Client: The target is a DUF721 domain-containing protein from Terriglobus: MQTMRDLLRSVLGDSLSALPPVERLAAAWPVAAGSSIAVHSLVARLEGTVVTVHVADRAWLQQLRSMTPQLRGELSRIARVPLTDILFEYSHD

The starting nanobody, numbered sequentially along the chain: QVQLVESGGGLVQPGRSLRLSCAASGYTISNANMAWYRQAPGKQRELVASIWKNGTKFYADSVKGRFTISRDNGKNTVYLQMNSLKPEDTAVYYCNVGFKGYWGQGTQVTVSS

Backbone model:
């Protein structure tokens, strides 16, 4: 038996159960970037429409930054998250 | 099927320590980059620490010097040692297999003064 309160909770739960944007971006990153890039990088955070990707190897930064338009488009499409930019960081310094 | 089970969270006072564990099954953790993320109330999930396949470690600036990530390949388990806990560390902590996109269900850490 379902009360009106239970029904409203169920509907809100279904609406709020959508995958979190960072989870979607993290799952999509290897598909968008390919496996050789993905083993050197991780989605770190999302701030507004800008995703930050941590790069574990400084040697990859220049290549990844040059690929940003393609990577942003593919990542946004696969993850279904609106993106205006990808920032790449190397934070060991 | 891959399963990640986080444990070790709790309610602690500021300055105390906790050690989180992430036990993996259905996947060998030495094959991937492993990470800890956290999600504070009302915020998006953010990377806290990672340990890479080659053993290299990364820490977010907010936790550097206080948290230590490690793994035990024999137990197929990743750890996060959290020292000098602050109220801003309050969050649900999630373990992640970055390359495969697998997540655990999370463990709550609450630091309350």
């Amino acid at each position: 038996m379902q009360t009106m309160r239970d029904l409203l909770r169920s509907v809100l739960g279904d609406s709020l159960s959508a995958l979190p944007p960072v989870e979607r971006l993290a799952a999509a990153w290897p598909v968008a970037a390919g496996s050789s890039i993905a083993v050197h990088s991780l989605v770190a955070r999302l701030e507004g429409t800008v995703v930050t990707v941590h790069v574990a190897d400084r040697a990859w930064l220049q290549q990844l930054r040059s690929m940003t338009p393609q990577l942003r488009g593919e990542l946004s499409r696969i993850a279904r998250v609106p993106l205006t930019d990808i920032l790449f960081e190397y934070s060991h310094d | 099927q891959v399963q990640l089970v986080e444990s070790g969270g709790g309610l602690v006072q500021p300055g105390r320590s906790l050690r989180l564990s992430c036990a993996a099954s259905g996947y060998t953790i030495s094959n991937a980059n492993m990470a800890w993320y956290r999600q504070a109330p009302g915020k998006q999930r953010e990377l806290v620490a990672s340990i890479w396949k080659n053993g290299t470690k990364f820490y977010a600036d907010s936790v550097k010097g206080r948290f230590t990530i490690s793994r035990d390949n024999g137990k197929n388990t990743v750890y996060l040692q959290m020292n000098s806990l602050k109220p801003e560390d309050t969050a649900v902590y999630y373990c992640n297999v970055g390359f495969k996109g697998y997540w655990g269900q999370g463990t709550q850490v609450t630091v309350s003064s």

Consultant: All structures and outcomes here are computed predictions, with no experiment to confirm them.

Client: Should I prioritize G101->S when choosing which binders to make?

Consultant: Yes, predicted binding rises. This CDR3 position only brushes the target's A27, before and after, so the contacts don't explain the gain. Serine may help by making the loop less flexible. S101 enters the working design.

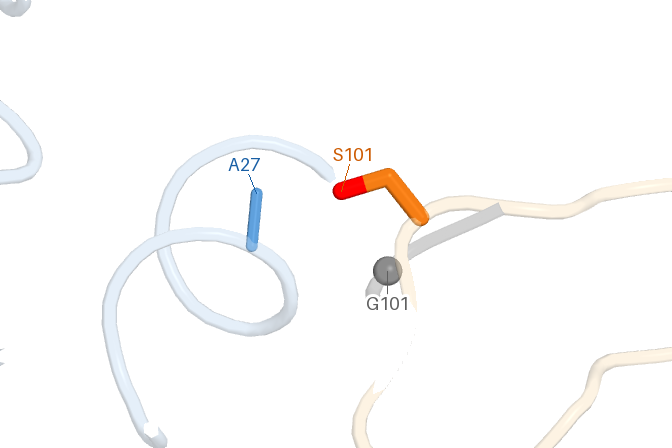
G101->S beside target A27, with the old side chain gray, the new one orange and the target blue. The close-ups each come from a single predicted structure, whose polar contacts are dashed; some don't hold up in repeat predictions, and the text doesn't count them.

Client: Does S50->L with K57->Y make the nanobody a weaker binder?

Consultant: Yes, it is predicted to be far weaker. In CDR2, S50 grazes the target's L42 and K57 grazes its S91, but the variant has no reliable binding pose. Crowding near L42 is plausible, though neither edit can be blamed individually. Both are dropped.

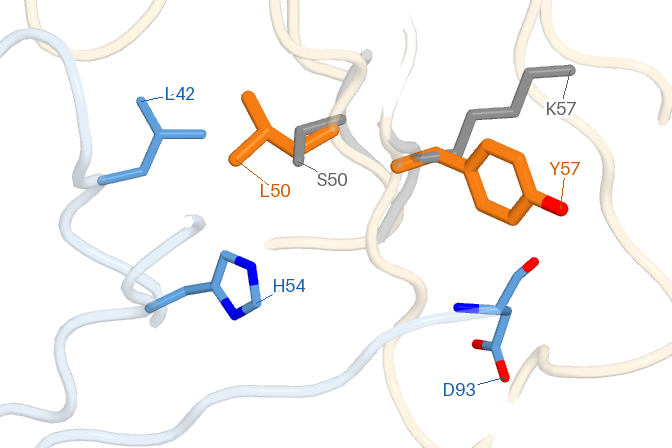
S50->L and K57->Y laid onto the earlier design's pose, with target L42, H54 and D93.

Client: Tell me plainly whether K57->R helps or harms.

Consultant: Neither, really, in the prediction. The residue stays positive and trades a glancing contact with target S91 for one with D93, while the binder's K64 gains a hydrogen bond to the D93 backbone. These peripheral changes seem to count for little, and K57 stays.

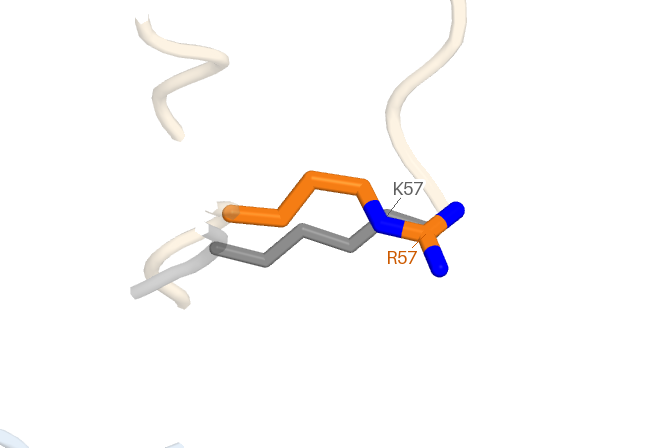
K57->R, with no target residue near enough to be drawn.

Client: True or false: W52->Q with S101->Y changes binding very little.

Consultant: False; modelled binding deteriorates sharply, and no convincing pose emerges. W52 in CDR2 lies against the target's H40, S41, L42, H54 and A56. Glutamine removes that broad ring, while tyrosine adds bulk beside target A27. Either could be responsible, and neither is kept.

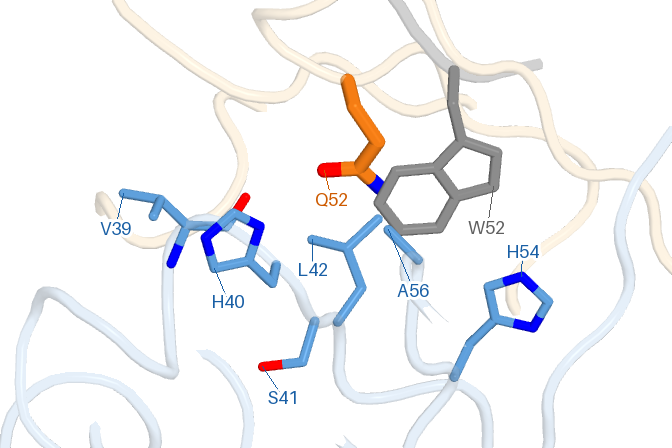
W52->Q with target V39, H40, S41, L42, H54 and A56.

Client: Rate Y59->K with F99->M: helps, hurts, or neutral?

Consultant: The pair is predicted to help. In CDR2, Y59 only skims target S91, and K59 makes no lasting contact. In CDR3, F99 rests on the target's A38 and V39, and M99 keeps those while also reaching S35. Flexible methionine may fit this helical surface better than a rigid ring, but the credit belongs to the pair. Both join the working design.

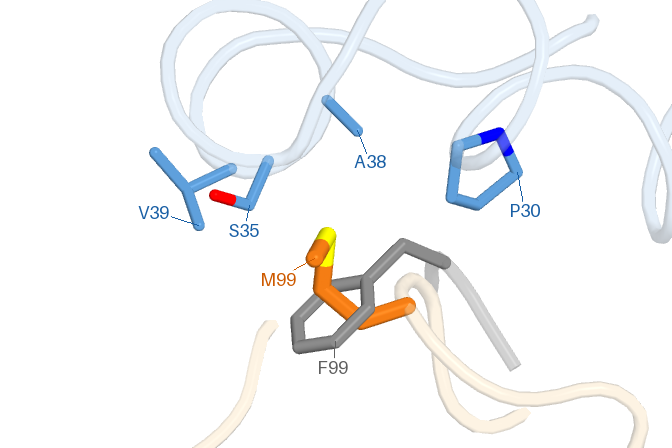
F99->M with target P30, S35, A38 and V39.

Client: Is the A35->L variant a stronger binder?

Consultant: No, it is expected to be much weaker. The binder's A35, in CDR1, just meets target L42, and with leucine there the complex has no dependable pose. The likely reason is too little room for a larger side chain. A35 stays.

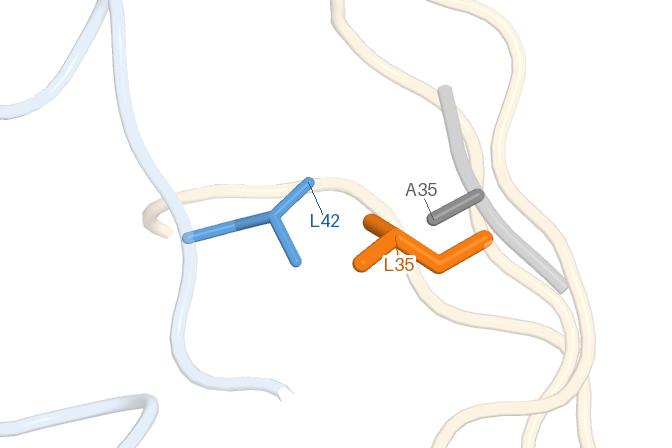
A35->L beside target L42.

Client: Should I prioritize S101->L?

Consultant: No, predicted binding falls. In the working design, S101 sits against target A27. Leucine keeps that contact and adds target L16, so the contacts alone don't account for the loss. A small polar residue may suit this spot better, and serine remains.

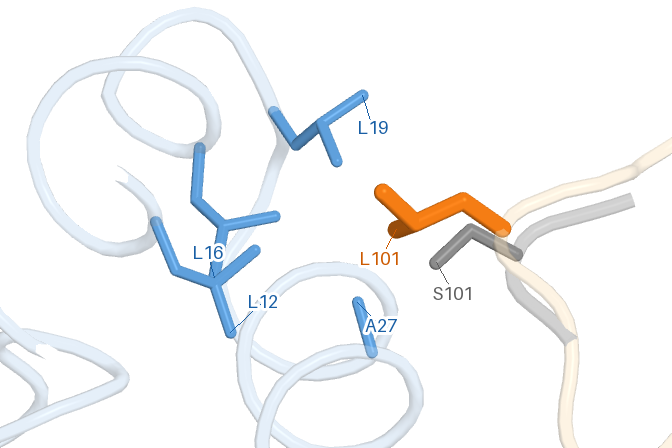
S101->L with target L12, L16, L19 and A27.

Client: Does W52->Y make it a weaker binder?

Consultant: No, a stronger one, according to the prediction. Tyrosine covers the target's H40, S41, L42, H54 and A56 as tryptophan does, and adds a hydrogen bond to H54. The binder's N33 also gains a hydrogen bond to the target's A38 backbone and contact with L42, though binder Q44 loses target P21. A broad ring with a polar tip appears to suit this partly polar patch. Y52 goes into the working design.

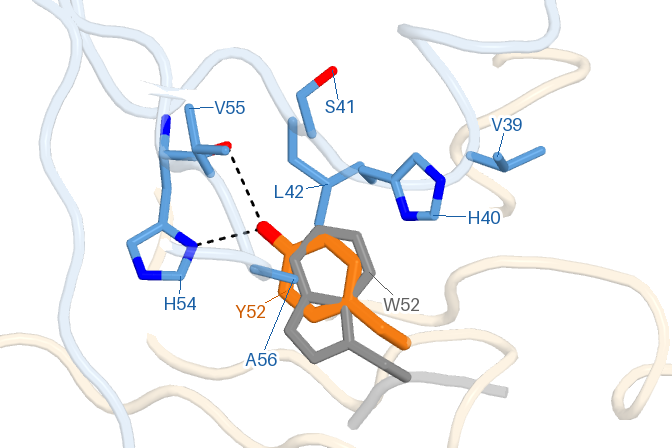
W52->Y with target V39, H40, S41, L42, H54, V55 and A56.

Client: Tell me plainly whether A35->V helps or harms.

Consultant: It harms predicted binding, and badly. Valine presses on target L42 where alanine only brushes it, but the binder's N33 and L47 both lose L42, and N33 loses its bond to target A38. Binder K57 picks up target D93, evidently without making up the loss. As with leucine, the extra bulk probably disturbs a close fit, so alanine is retained.

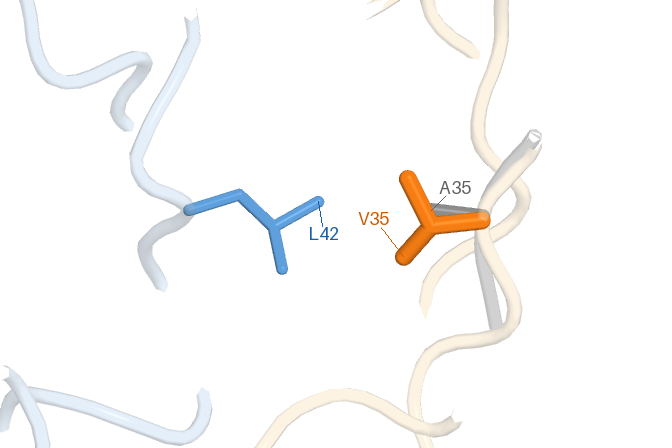
A35->V beside target L42.

Client: True or false: S50->D with G98->Q changes binding very little.

Consultant: False; computed binding drops steeply. S50 and CDR3's G98 touch the target only lightly. Both replacements lean on target L42, Q98 hydrogen-bonds to the backbone of target A38 and S41, and binder L47 reaches target H54. However, binder N33 loses A38 and L42, and Y52 loses its bond to H54. Placing a charge against leucine could be costly, as could filling glycine's space. The pair is discarded.

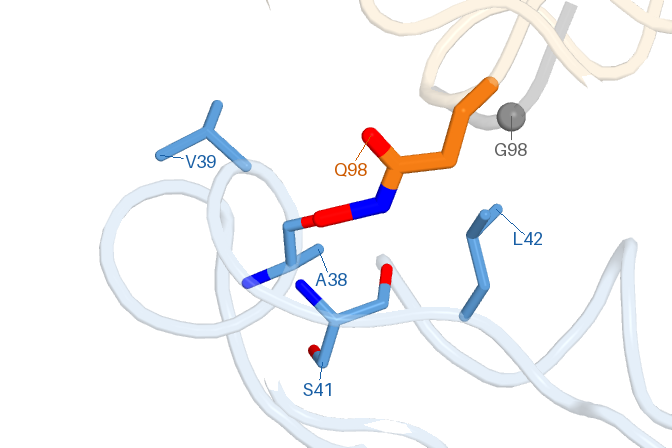
G98->Q with target A38, V39, S41 and L42.

Client: Rate T56->L: helps, hurts, or neutral?

Consultant: Neutral, as modelled. This CDR2 residue goes from grazing target A56 to resting on it, and binder K59 gains contact with target D93. Extra packing here brings no clear benefit, so the working design keeps T56.

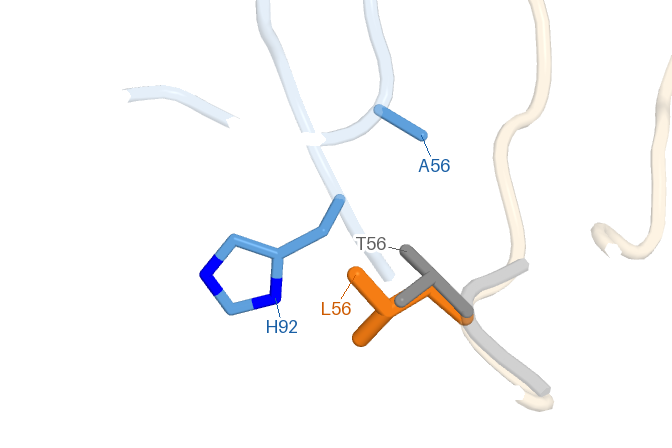
T56->L with target A56 and H92.

Client: Is the variant with Y52->V and G98->A a stronger binder?

Consultant: No, it is predicted to be far weaker. Valine holds none of tyrosine's contacts steadily. G98 skims the target's A26, P30 and L42, whereas A98 skims only L42. Binder M99 gains target P30, but N33 again loses A38 and L42. Losing the ring is a likely cause, although alanine may contribute. Neither is carried forward.

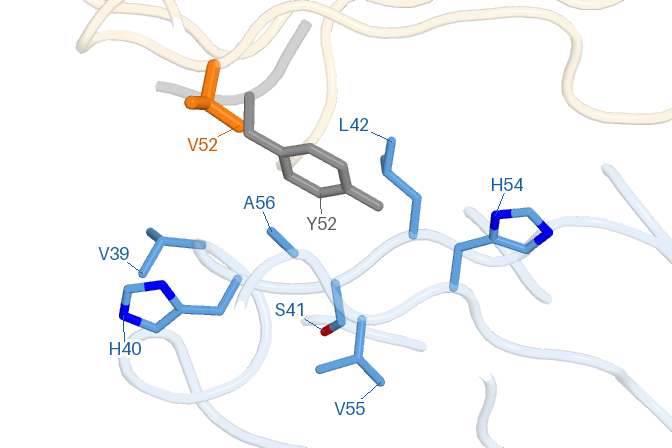
Y52->V with target V39, H40, S41, L42, H54, V55 and A56.

Client: Should I prioritize S50->G with Y52->D?

Consultant: No, expected binding falls a long way. Glycine, like serine, hardly meets target L42. Aspartate hydrogen-bonds to target H40 but gives up tyrosine's packing and its bond to H54. Binder F58 takes up contact with H40, S41 and L42, while S101 loses target A27. That suggests a rearranged, poorer fit, though the two effects can't be separated. Both edits are left out.

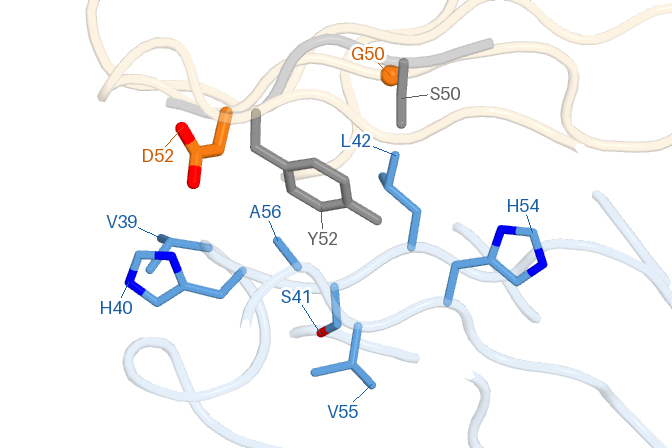
Y52->D and S50->G with target V39, H40, S41, L42, H54, V55 and A56.

Client: Does N33->S with F58->A weaken the binder?

Consultant: No, predicted binding is about the same. In CDR1, S33 keeps asparagine's hydrogen bond to the target's V39 backbone but loses A38 and L42. In CDR2, F58 lies on target H54, while A58 only brushes H54, S91 and D93. Binder Y52 gains target V55. The lost contacts seem dispensable in this combination, so N33's losses in earlier rounds may be symptoms more than causes. The working design is unchanged.

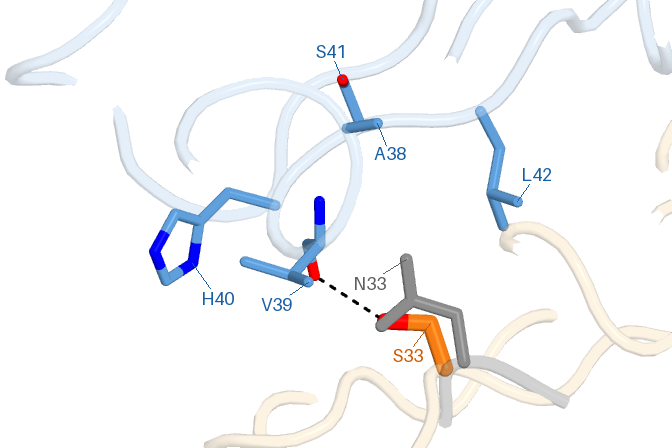
N33->S with target A38, V39, H40, S41 and L42.

Client: Tell me plainly whether Y52->H helps or harms.

Consultant: It does great harm in the prediction. Histidine keeps target A56 and hydrogen-bonds to the V39 backbone, but loses H40, S41, L42 and H54. Binder N33 also loses target A38 and L42. As a lone edit, it suggests that being aromatic isn't enough, and that the patch needs the larger surface of tyrosine or tryptophan. Y52 stays.

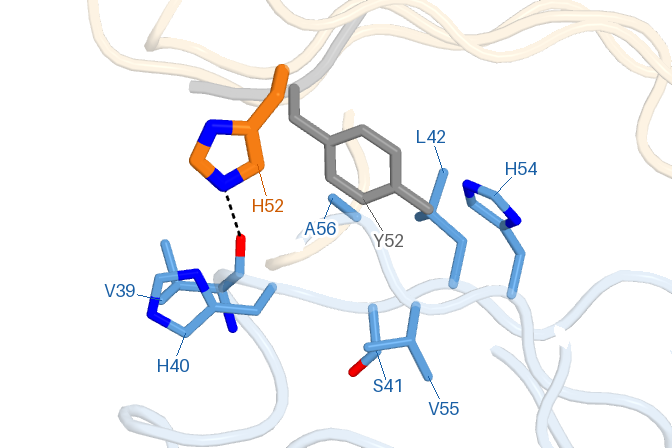
Y52->H with target V39, H40, S41, L42, H54, V55 and A56.

Client: True or false: S50->K with F58->Q changes binding very little.

Consultant: False; modelled binding deteriorates greatly, leaving no trustworthy pose. The edits put a long, charged chain where serine grazes target L42, and remove the ring lying on target H54. Since alanine is tolerated at 58 in the previous pairing, lysine is the likelier problem, but that remains an inference. Neither is adopted.

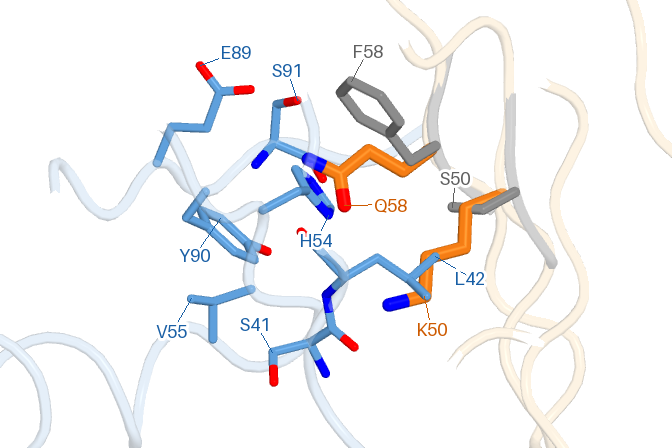
F58->Q and S50->K laid onto the earlier design's pose, with target S41, L42, H54, V55, E89, Y90 and S91.

Client: Which design comes out best overall?

Consultant: The one carrying W52->Y, Y59->K, F99->M and G101->S, which is predicted to bind far better than the start, with a confidently modelled interface: QVQLVESGGGLVQPGRSLRLSCAASGYTISNANMAWYRQAPGKQRELVASIYKNGTKFKADSVKGRFTISRDNGKNTVYLQMNSLKPEDTAVYYCNVGMKSYWGQGTQVTVSS

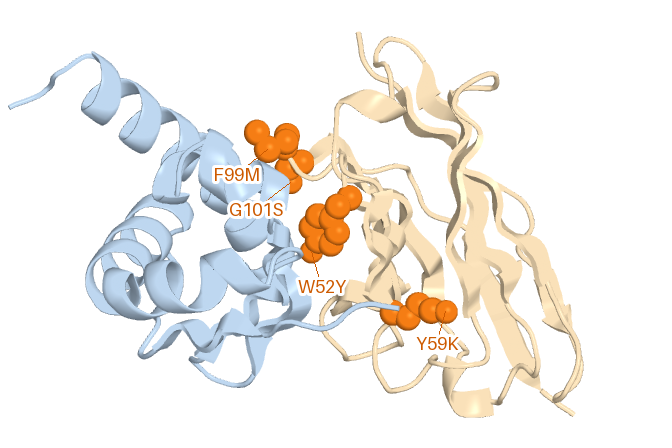
The whole final complex, with the target pale blue, the binder pale orange and the side chains that differ from the start as orange spheres.

Client: What does this target want from a binder?

Consultant: The predictions favor a large aromatic at binder position 52, best of those tried a tyrosine, spanning target H40, S41, L42, H54 and A56 and hydrogen-bonding to H54. They favor small, polar serine at 101, which in the final design hydrogen-bonds to the target's A27 backbone. Methionine at 99, adopted together with K59, lies on target S35, A38 and V39, while a small polar residue at 33 bonds to the V39 backbone.

The framework contributes too, although no round edits these positions. Binder Y37 bonds to the target's V43 backbone, and L47 rests on L42 and A44 with a backbone bond to A44. Binder Q44 meets target V22, W103 lies against target E23, and R45 forms a salt bridge with E23.

Avoid shrinking the ring at 52, adding bulk at 101, or enlarging A35 against target L42. S50 and G98 are also safest left alone, though the evidence there comes only from paired edits. Binder positions 56 to 58 tolerate some changes, but show no predicted gain from them.